# Mutating a minibinder against a bacterial SDR family protein

The target is a bacterial short-chain dehydrogenase/reductase (SDR) family domain-containing protein.

Target sequence: MIKPVAGFNRSLVRDLGPKGITVNTVHPGPTDTDMNPDGGPVSRIVGPGMAIGRYGKDYEIASVVAYPASPEAAFVTGADIVADGGFTA

Starting binder sequence: QEFIFSGKSKGRIVRFKGPIGLYYIEHFFPSNSIIIRGRSSKPIILTFPPNKKISSKIIKDLIIYLNEILKKRDFSIEEIKKEIKKFLLKKLQ

Folding the sequences together gives this model.
Amino acid sequence: MIKPVAGFNRSLVRDLGPKGITVNTVHPGPTDTDMNPDGGPVSRIVGPGMAIGRYGKDYEIASVVAYPASPEAAFVTGADIVADGGFTA
Amino acid sequence: QEFIFSGKSKGRIVRFKGPIGLYYIEHFFPSNSIIIRGRSSKPIILTFPPNKKISSKIIKDLIIYLNEILKKRDFSIEEIKKEIKKFLLKKLQ
Repeated sequence: MIKPVAGFNRSLVRDLGPKGITVNTVHPGPTDTDMNPDGGPVSRIVGPGMAIGRYGKDYEIASVVAYPASPEAAFVTGADIVADGGFTA
Repeated sequence: QEFIFSGKSKGRIVRFKGPIGLYYIEHFFPSNSIIIRGRSSKPIILTFPPNKKISSKIIKDLIIYLNEILKKRDFSIEEIKKEIKKFLLKKLQ
């Protein structure tokens, strides 16, 4: 038995799809930012919990966002795209 | 074509800060995409079809609407999606 994570995302996707509008969500993991820099005290606790062993870079998350924001992703809609270095694995 | 999540791109970017916290609405060209992030939410990516069936005025008005509501309070990802749906279904009849 599969428990769907249906929620509001499916409803929006189904209503906008016929109009050619795609809707996707990116779920970034811990990311190197001014507020929470890689190498800071939080990263020493959180970083080892990721399979990759480091925070993501802004440009790495930007790349993940760029694809669903591109015309080449016109068939991709309703996706929850996780980019977290394996944090939730 | 280049897209930059953290706020700088070769397209047009519209970014807003509210009194309750930082939120973002970014409009990218030529893909005609909007990225919306409230203070507590994950980025939502809306991409409009390239065939221009959907007027740029509707997209600009959506951005203005989202800014009006997001500046007043934080919205969950579900609440933002609900407001997008309401706006677009009304405008795209």

All structures and outcomes described here are computed predictions, and none is a laboratory measurement.

## Step 1: P49->F

Binder P49, in the loop after strand 4, rests against target G20. With phenylalanine here the design ranks far lower, and the parent sequence stays. The variant has no reliable bound position, perhaps because this spot needs proline's compactness or rigidity.

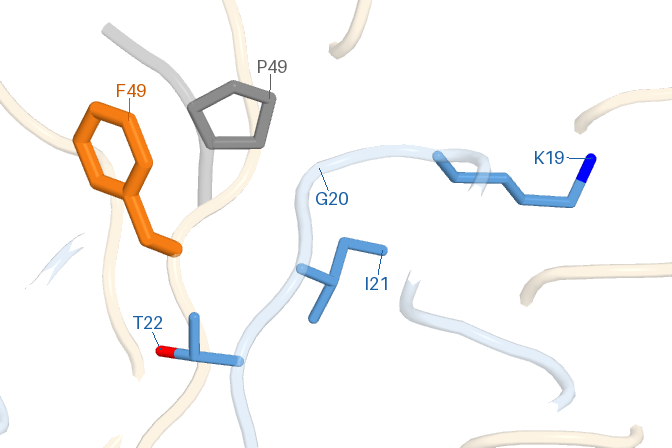
P49->F overlaid on the parent's pose, with the old side chain gray, the new one orange and target K19, G20, I21 and T22 blue. Here and below, any dashes link polar atoms that lie close in one sampled model; some don't hold up in repeat predictions, and the text doesn't count them.

## Step 2: P43->A

In binder strand 4, P43 forms a backbone hydrogen bond with target V26. Alanine is predicted to strengthen binding and enters the parent sequence. The same bond persists, so the benefit may come from removing proline, which fits poorly in a β-strand.

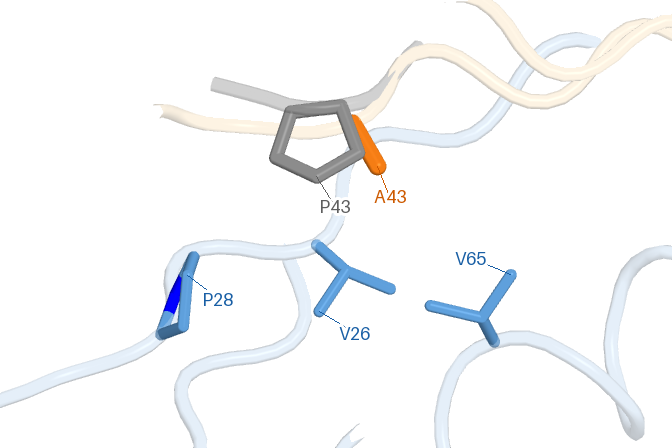
P43->A beside target V26, P28 and V65.

## Step 3: F28->N

Binder F28, in strand 2, has no lasting contact with the target. The ranking is about unchanged, and the mutation is not kept. Asparagine likewise finds no partner.

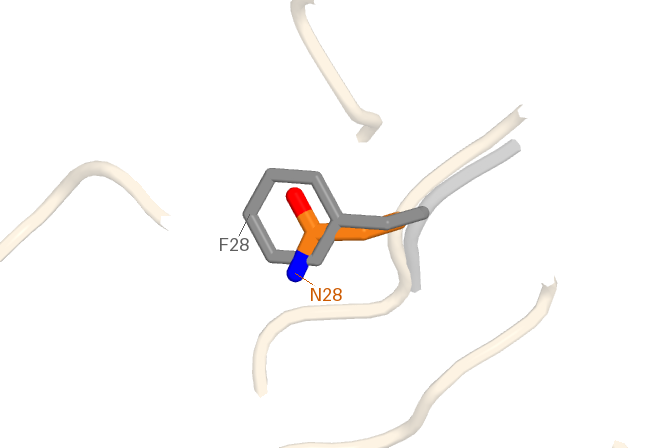
F28->N, with no target residue near enough to show.

## Step 4: S33->G + I54->E

Binder S33, in strand 3, touches target A69 and hydrogen-bonds to its backbone, while binder loop residue I54 lies against target I21. The modelled interface deteriorates sharply, and both mutations are dropped. Neither new residue holds a contact, although binder R12 gains a salt bridge to target E72 and binder V14 meets target A66. Either a more flexible strand or a charge beside a hydrophobic side chain could be responsible.

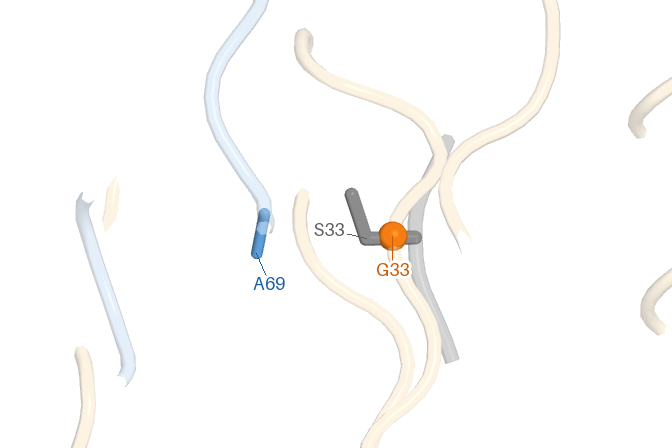
S33->G next to target A69.

## Step 5: I45->L + L46->Q + I54->L

In binder strand 4, I45 pairs its backbone with target N24 and nestles among V26, V65, P68 and A69. Binder L46 touches target I21 and V23, and binder I54 also meets I21. This combination ranks far below the parent sequence and is discarded. No dependable binding arrangement emerges. Altered hydrophobic packing is a plausible cause, but no single mutation can be blamed.

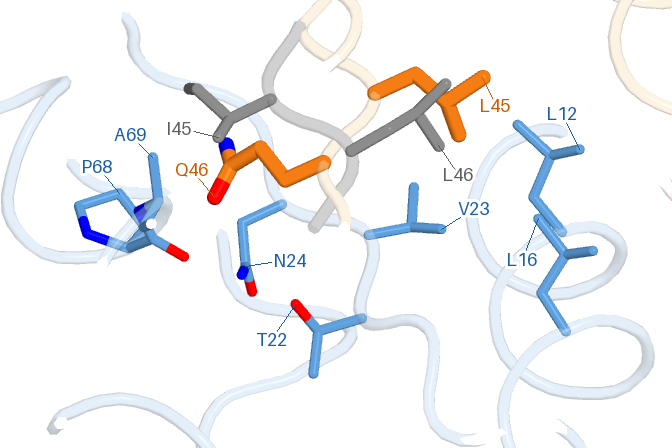
I45->L + L46->Q among target residues including V23, N24, P68 and A69.

## Step 6: T47->S + K52->S

Binder T47, in strand 4, pairs with the backbone of target T22 and hydrogen-bonds to that of P68. Binder loop residue K52 has no stable partner. The pair is expected to reduce affinity greatly and is not kept. S47 retains only the T22 bond, S52 stays unengaged, and binder I84 gains contact with target L12. Threonine's methyl group may orient its hydroxyl toward P68, though this step does not isolate that effect.

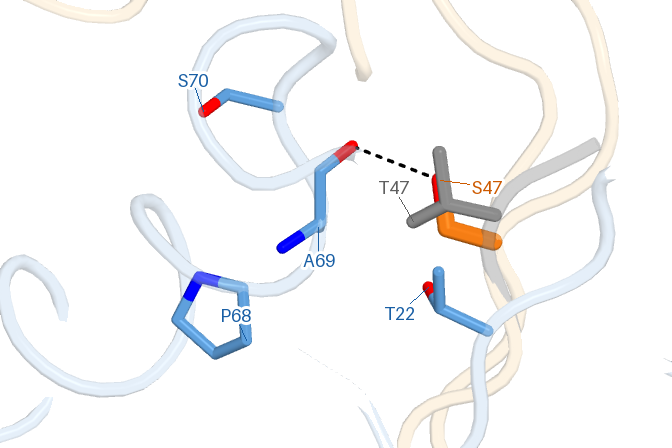
T47->S with target T22, P68, A69 and S70.

## Step 7: I4->L + R39->V

Neither of these binder loop residues consistently touches the target. Predicted binding is essentially unchanged, so the parent sequence stands. The replacements also stay out of the interface.

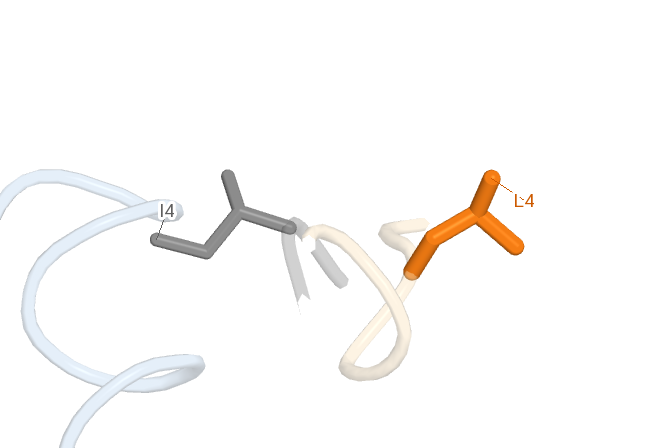
I4->L with the old binder overlaid on the new pose and no target residue in range.

## Step 8: K42->E + I44->L

In binder strand 4, K42 leans on target H27, and I44 only grazes target V23 and N24. The modelled interface improves, and both mutations are carried forward. E42 adds a hydrogen bond to H27, while L44 remains marginal. Elsewhere, binder I84 meets target L12, binder K81 loses its bond to target T25, and binder K82 leaves target F8. A carboxylate may suit histidine better than lysine does, but the leucine could also contribute.

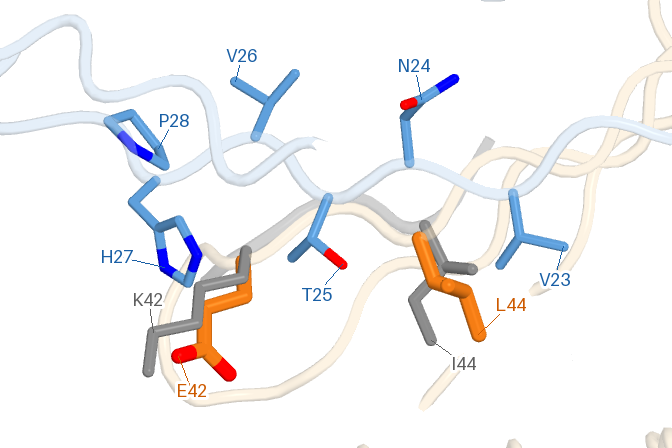
K42->E + I44->L along target V23 through P28.

## Step 9: I45->L

Binder I45, paired with target N24 and surrounded by target V26, V65, P68 and A69, now changes alone. The variant ranks lower, so isoleucine stays. Leucine keeps N24, P68 and A69 but loses both valines. The binder shifts, gaining some contacts while giving up its hydrogen bond to target H27 and some packing against target I21 and V23. Isoleucine's β-branched shape probably fits this pocket better.

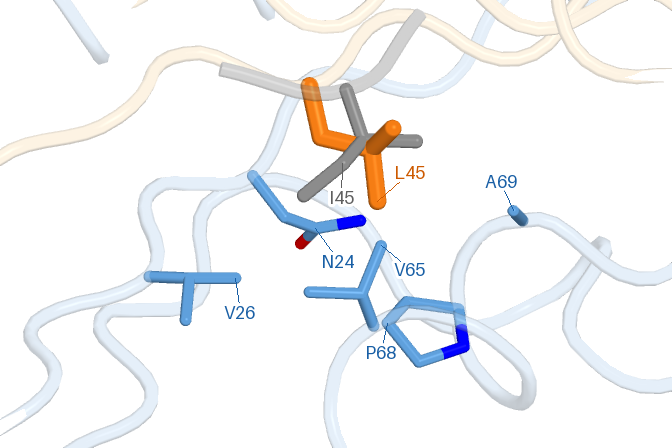
I45->L amid target N24, V26, V65, P68 and A69.

## Step 10: F48->Y

Binder F48, in strand 4, sits against target I21. Tyrosine is predicted to weaken binding substantially and is rejected. Its ring still touches I21, so the contacts do not explain the loss. The added hydroxyl may be costly to bury.

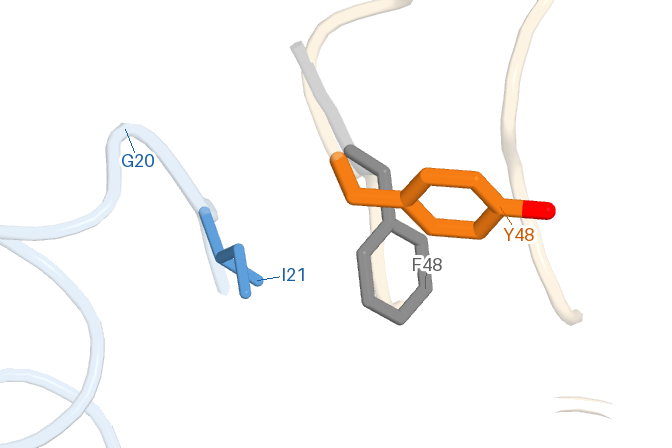
F48->Y beside target G20 and I21.

## Step 11: E68->K

Binder E68, in helix 1, makes no persistent target contact. The charge reversal ranks about level with the parent sequence and is not adopted. Lysine is also unengaged, and new contacts from binder F5 and S9 bring no evident benefit.

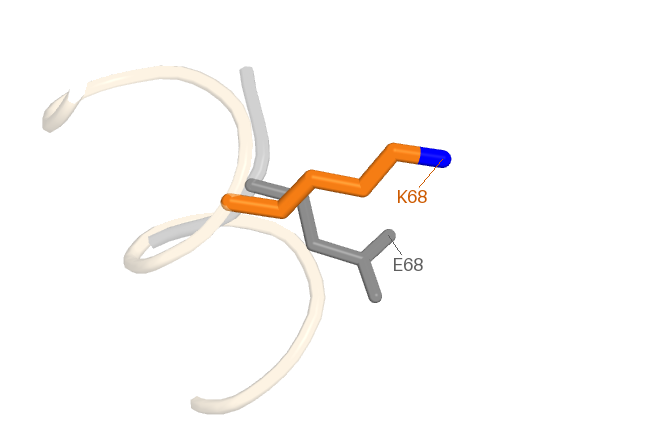
E68->K, with no target residue close enough to draw.

## Step 12: F48->A

This mutation removes the binder ring that covers target I21. The modelled interface deteriorates severely, and F48 remains. Alanine only brushes target G20 and I21, and binder I54 loses I21 as well. Together with the tyrosine result, this suggests a need for a large, fully nonpolar side chain.

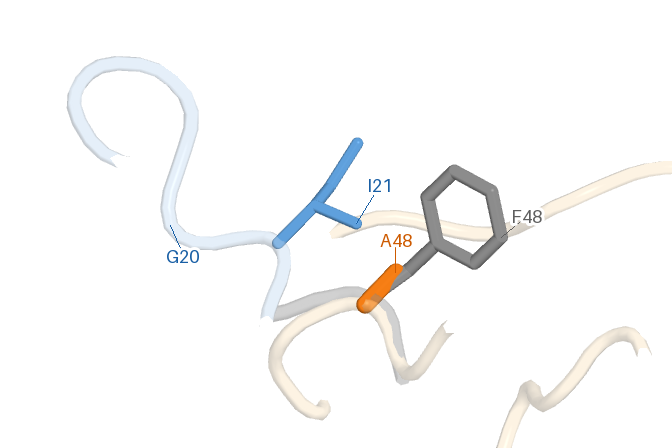
F48->A near target G20 and I21.

## Step 13: S6->D + S33->A

Binder loop residue S6 has no regular partner, whereas binder S33 touches target A69 and bonds to its backbone. The pair is expected to reduce affinity and is dropped. D6 makes no stable contact, and A33 touches A69 without the hydrogen bond. The missing hydroxyl may matter, but so may the aspartate or the accompanying changes in binder helix 2 contacts.

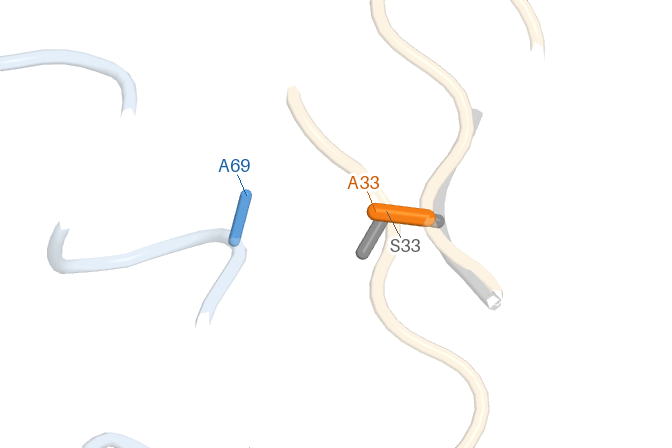
S33->A beside target A69.

## Step 14: F28->Y

In the current parent sequence, binder F28 contacts target A69. Tyrosine leaves the ranking much the same and is not retained. It only skims A69, and binder S33 loses its hydrogen bond there, which suggests that this bond is not always essential.

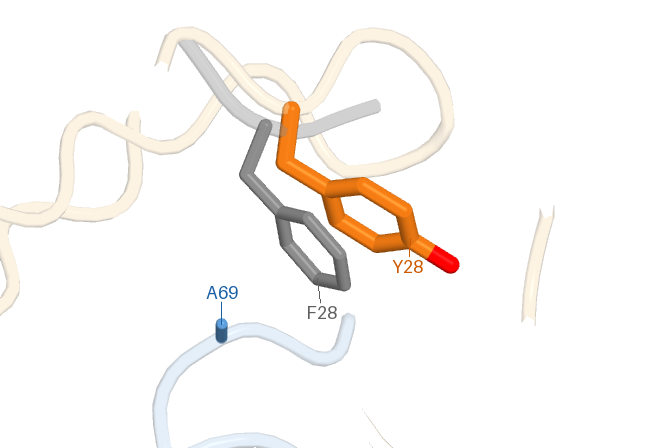
F28->Y near target A69.

## Step 15: G38->M + S41->G + N67->S

Binder G38 (strand 3) and N67 (helix 1) lack lasting target contacts, and S41 (strand 4) lightly touches target V26 and P28. The combination is expected to enhance affinity and becomes the parent sequence. Contacts at all three positions are unchanged, while binder K85 gains a hydrogen bond to the backbone of target R10. An indirect effect on the binder's fold is possible, but no one mutation can be credited.

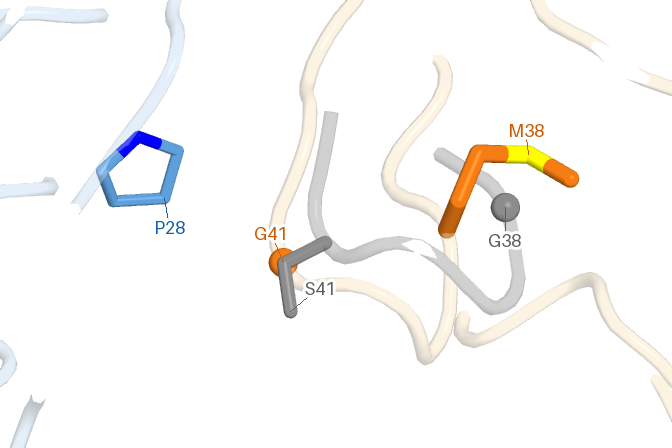
S41->G + G38->M with target P28.

## Step 16: S31->T + I45->T + I77->L

Binder loop residue S31 bonds to the backbone of target A69 and touches S70. Binder I45 fills the pocket of target V26, V65, P68 and A69, and binder I77, in helix 2, grazes target T25. The variant ranks lower and is set aside. T31 adds packing against target A69 and P71, and L77 stays peripheral. T45 keeps its backbone bond to target N24 but loses the whole pocket, a likely though unisolated cause of the decline.

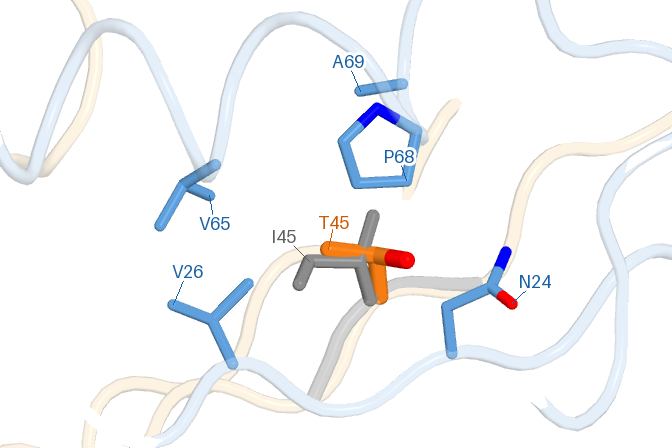
I45->T with target N24, V26, V65, P68 and A69.

## The resulting design

The best design comes from step 15 and carries P43->A + K42->E + I44->L + G38->M + S41->G + N67->S. It ranks far higher than the starting sequence, and its interface is predicted with confidence.

Final binder sequence: QEFIFSGKSKGRIVRFKGPIGLYYIEHFFPSNSIIIRMRSGEALILTFPPNKKISSKIIKDLIIYLSEILKKRDFSIEEIKKEIKKFLLKKLQ

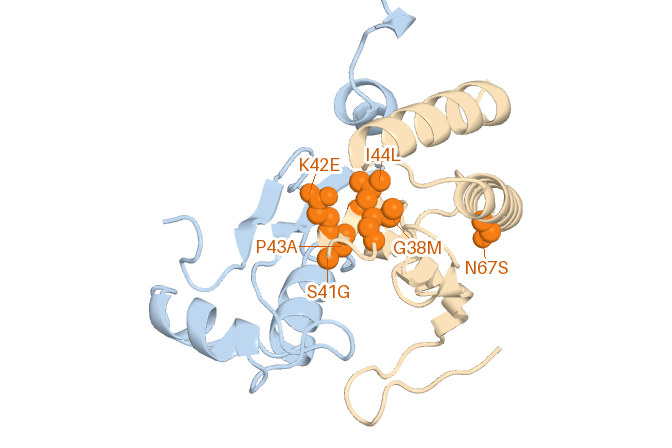
The final complex, with the target pale blue, the binder pale orange and side chains that differ from the start as orange spheres.

## What the target wants from a binder

The predictions favor a binder strand that pairs with the target's strand, with backbone bonds from binder A43, I45 and T47 to target V26, N24 and T22, respectively. Alanine is preferred over proline at binder position 43. Position 45 favors isoleucine for the hydrophobic pocket, where even leucine does worse. Around target G20 and I21, the models favor keeping binder F48 and P49, with nonpolar I54 alongside.

Polar preferences are less certain because they come from combined mutations. They point to binder E42 facing target H27, and binder T47 and S33 bonding to the backbone of target P68 and A69. Binder helix 2 completes the modelled interface: K81, I84, K85, L88 and L92 cover target L12, L16 and K19, and K85 forms a salt bridge with target D15. These helix positions are untested by mutation.

The predictions argue against reshaping binder I45, shrinking F48 or adding a hydroxyl to it, and placing a bulky ring at position 49. Extra contacts at the edges do not appear to make up for losses along the paired strand.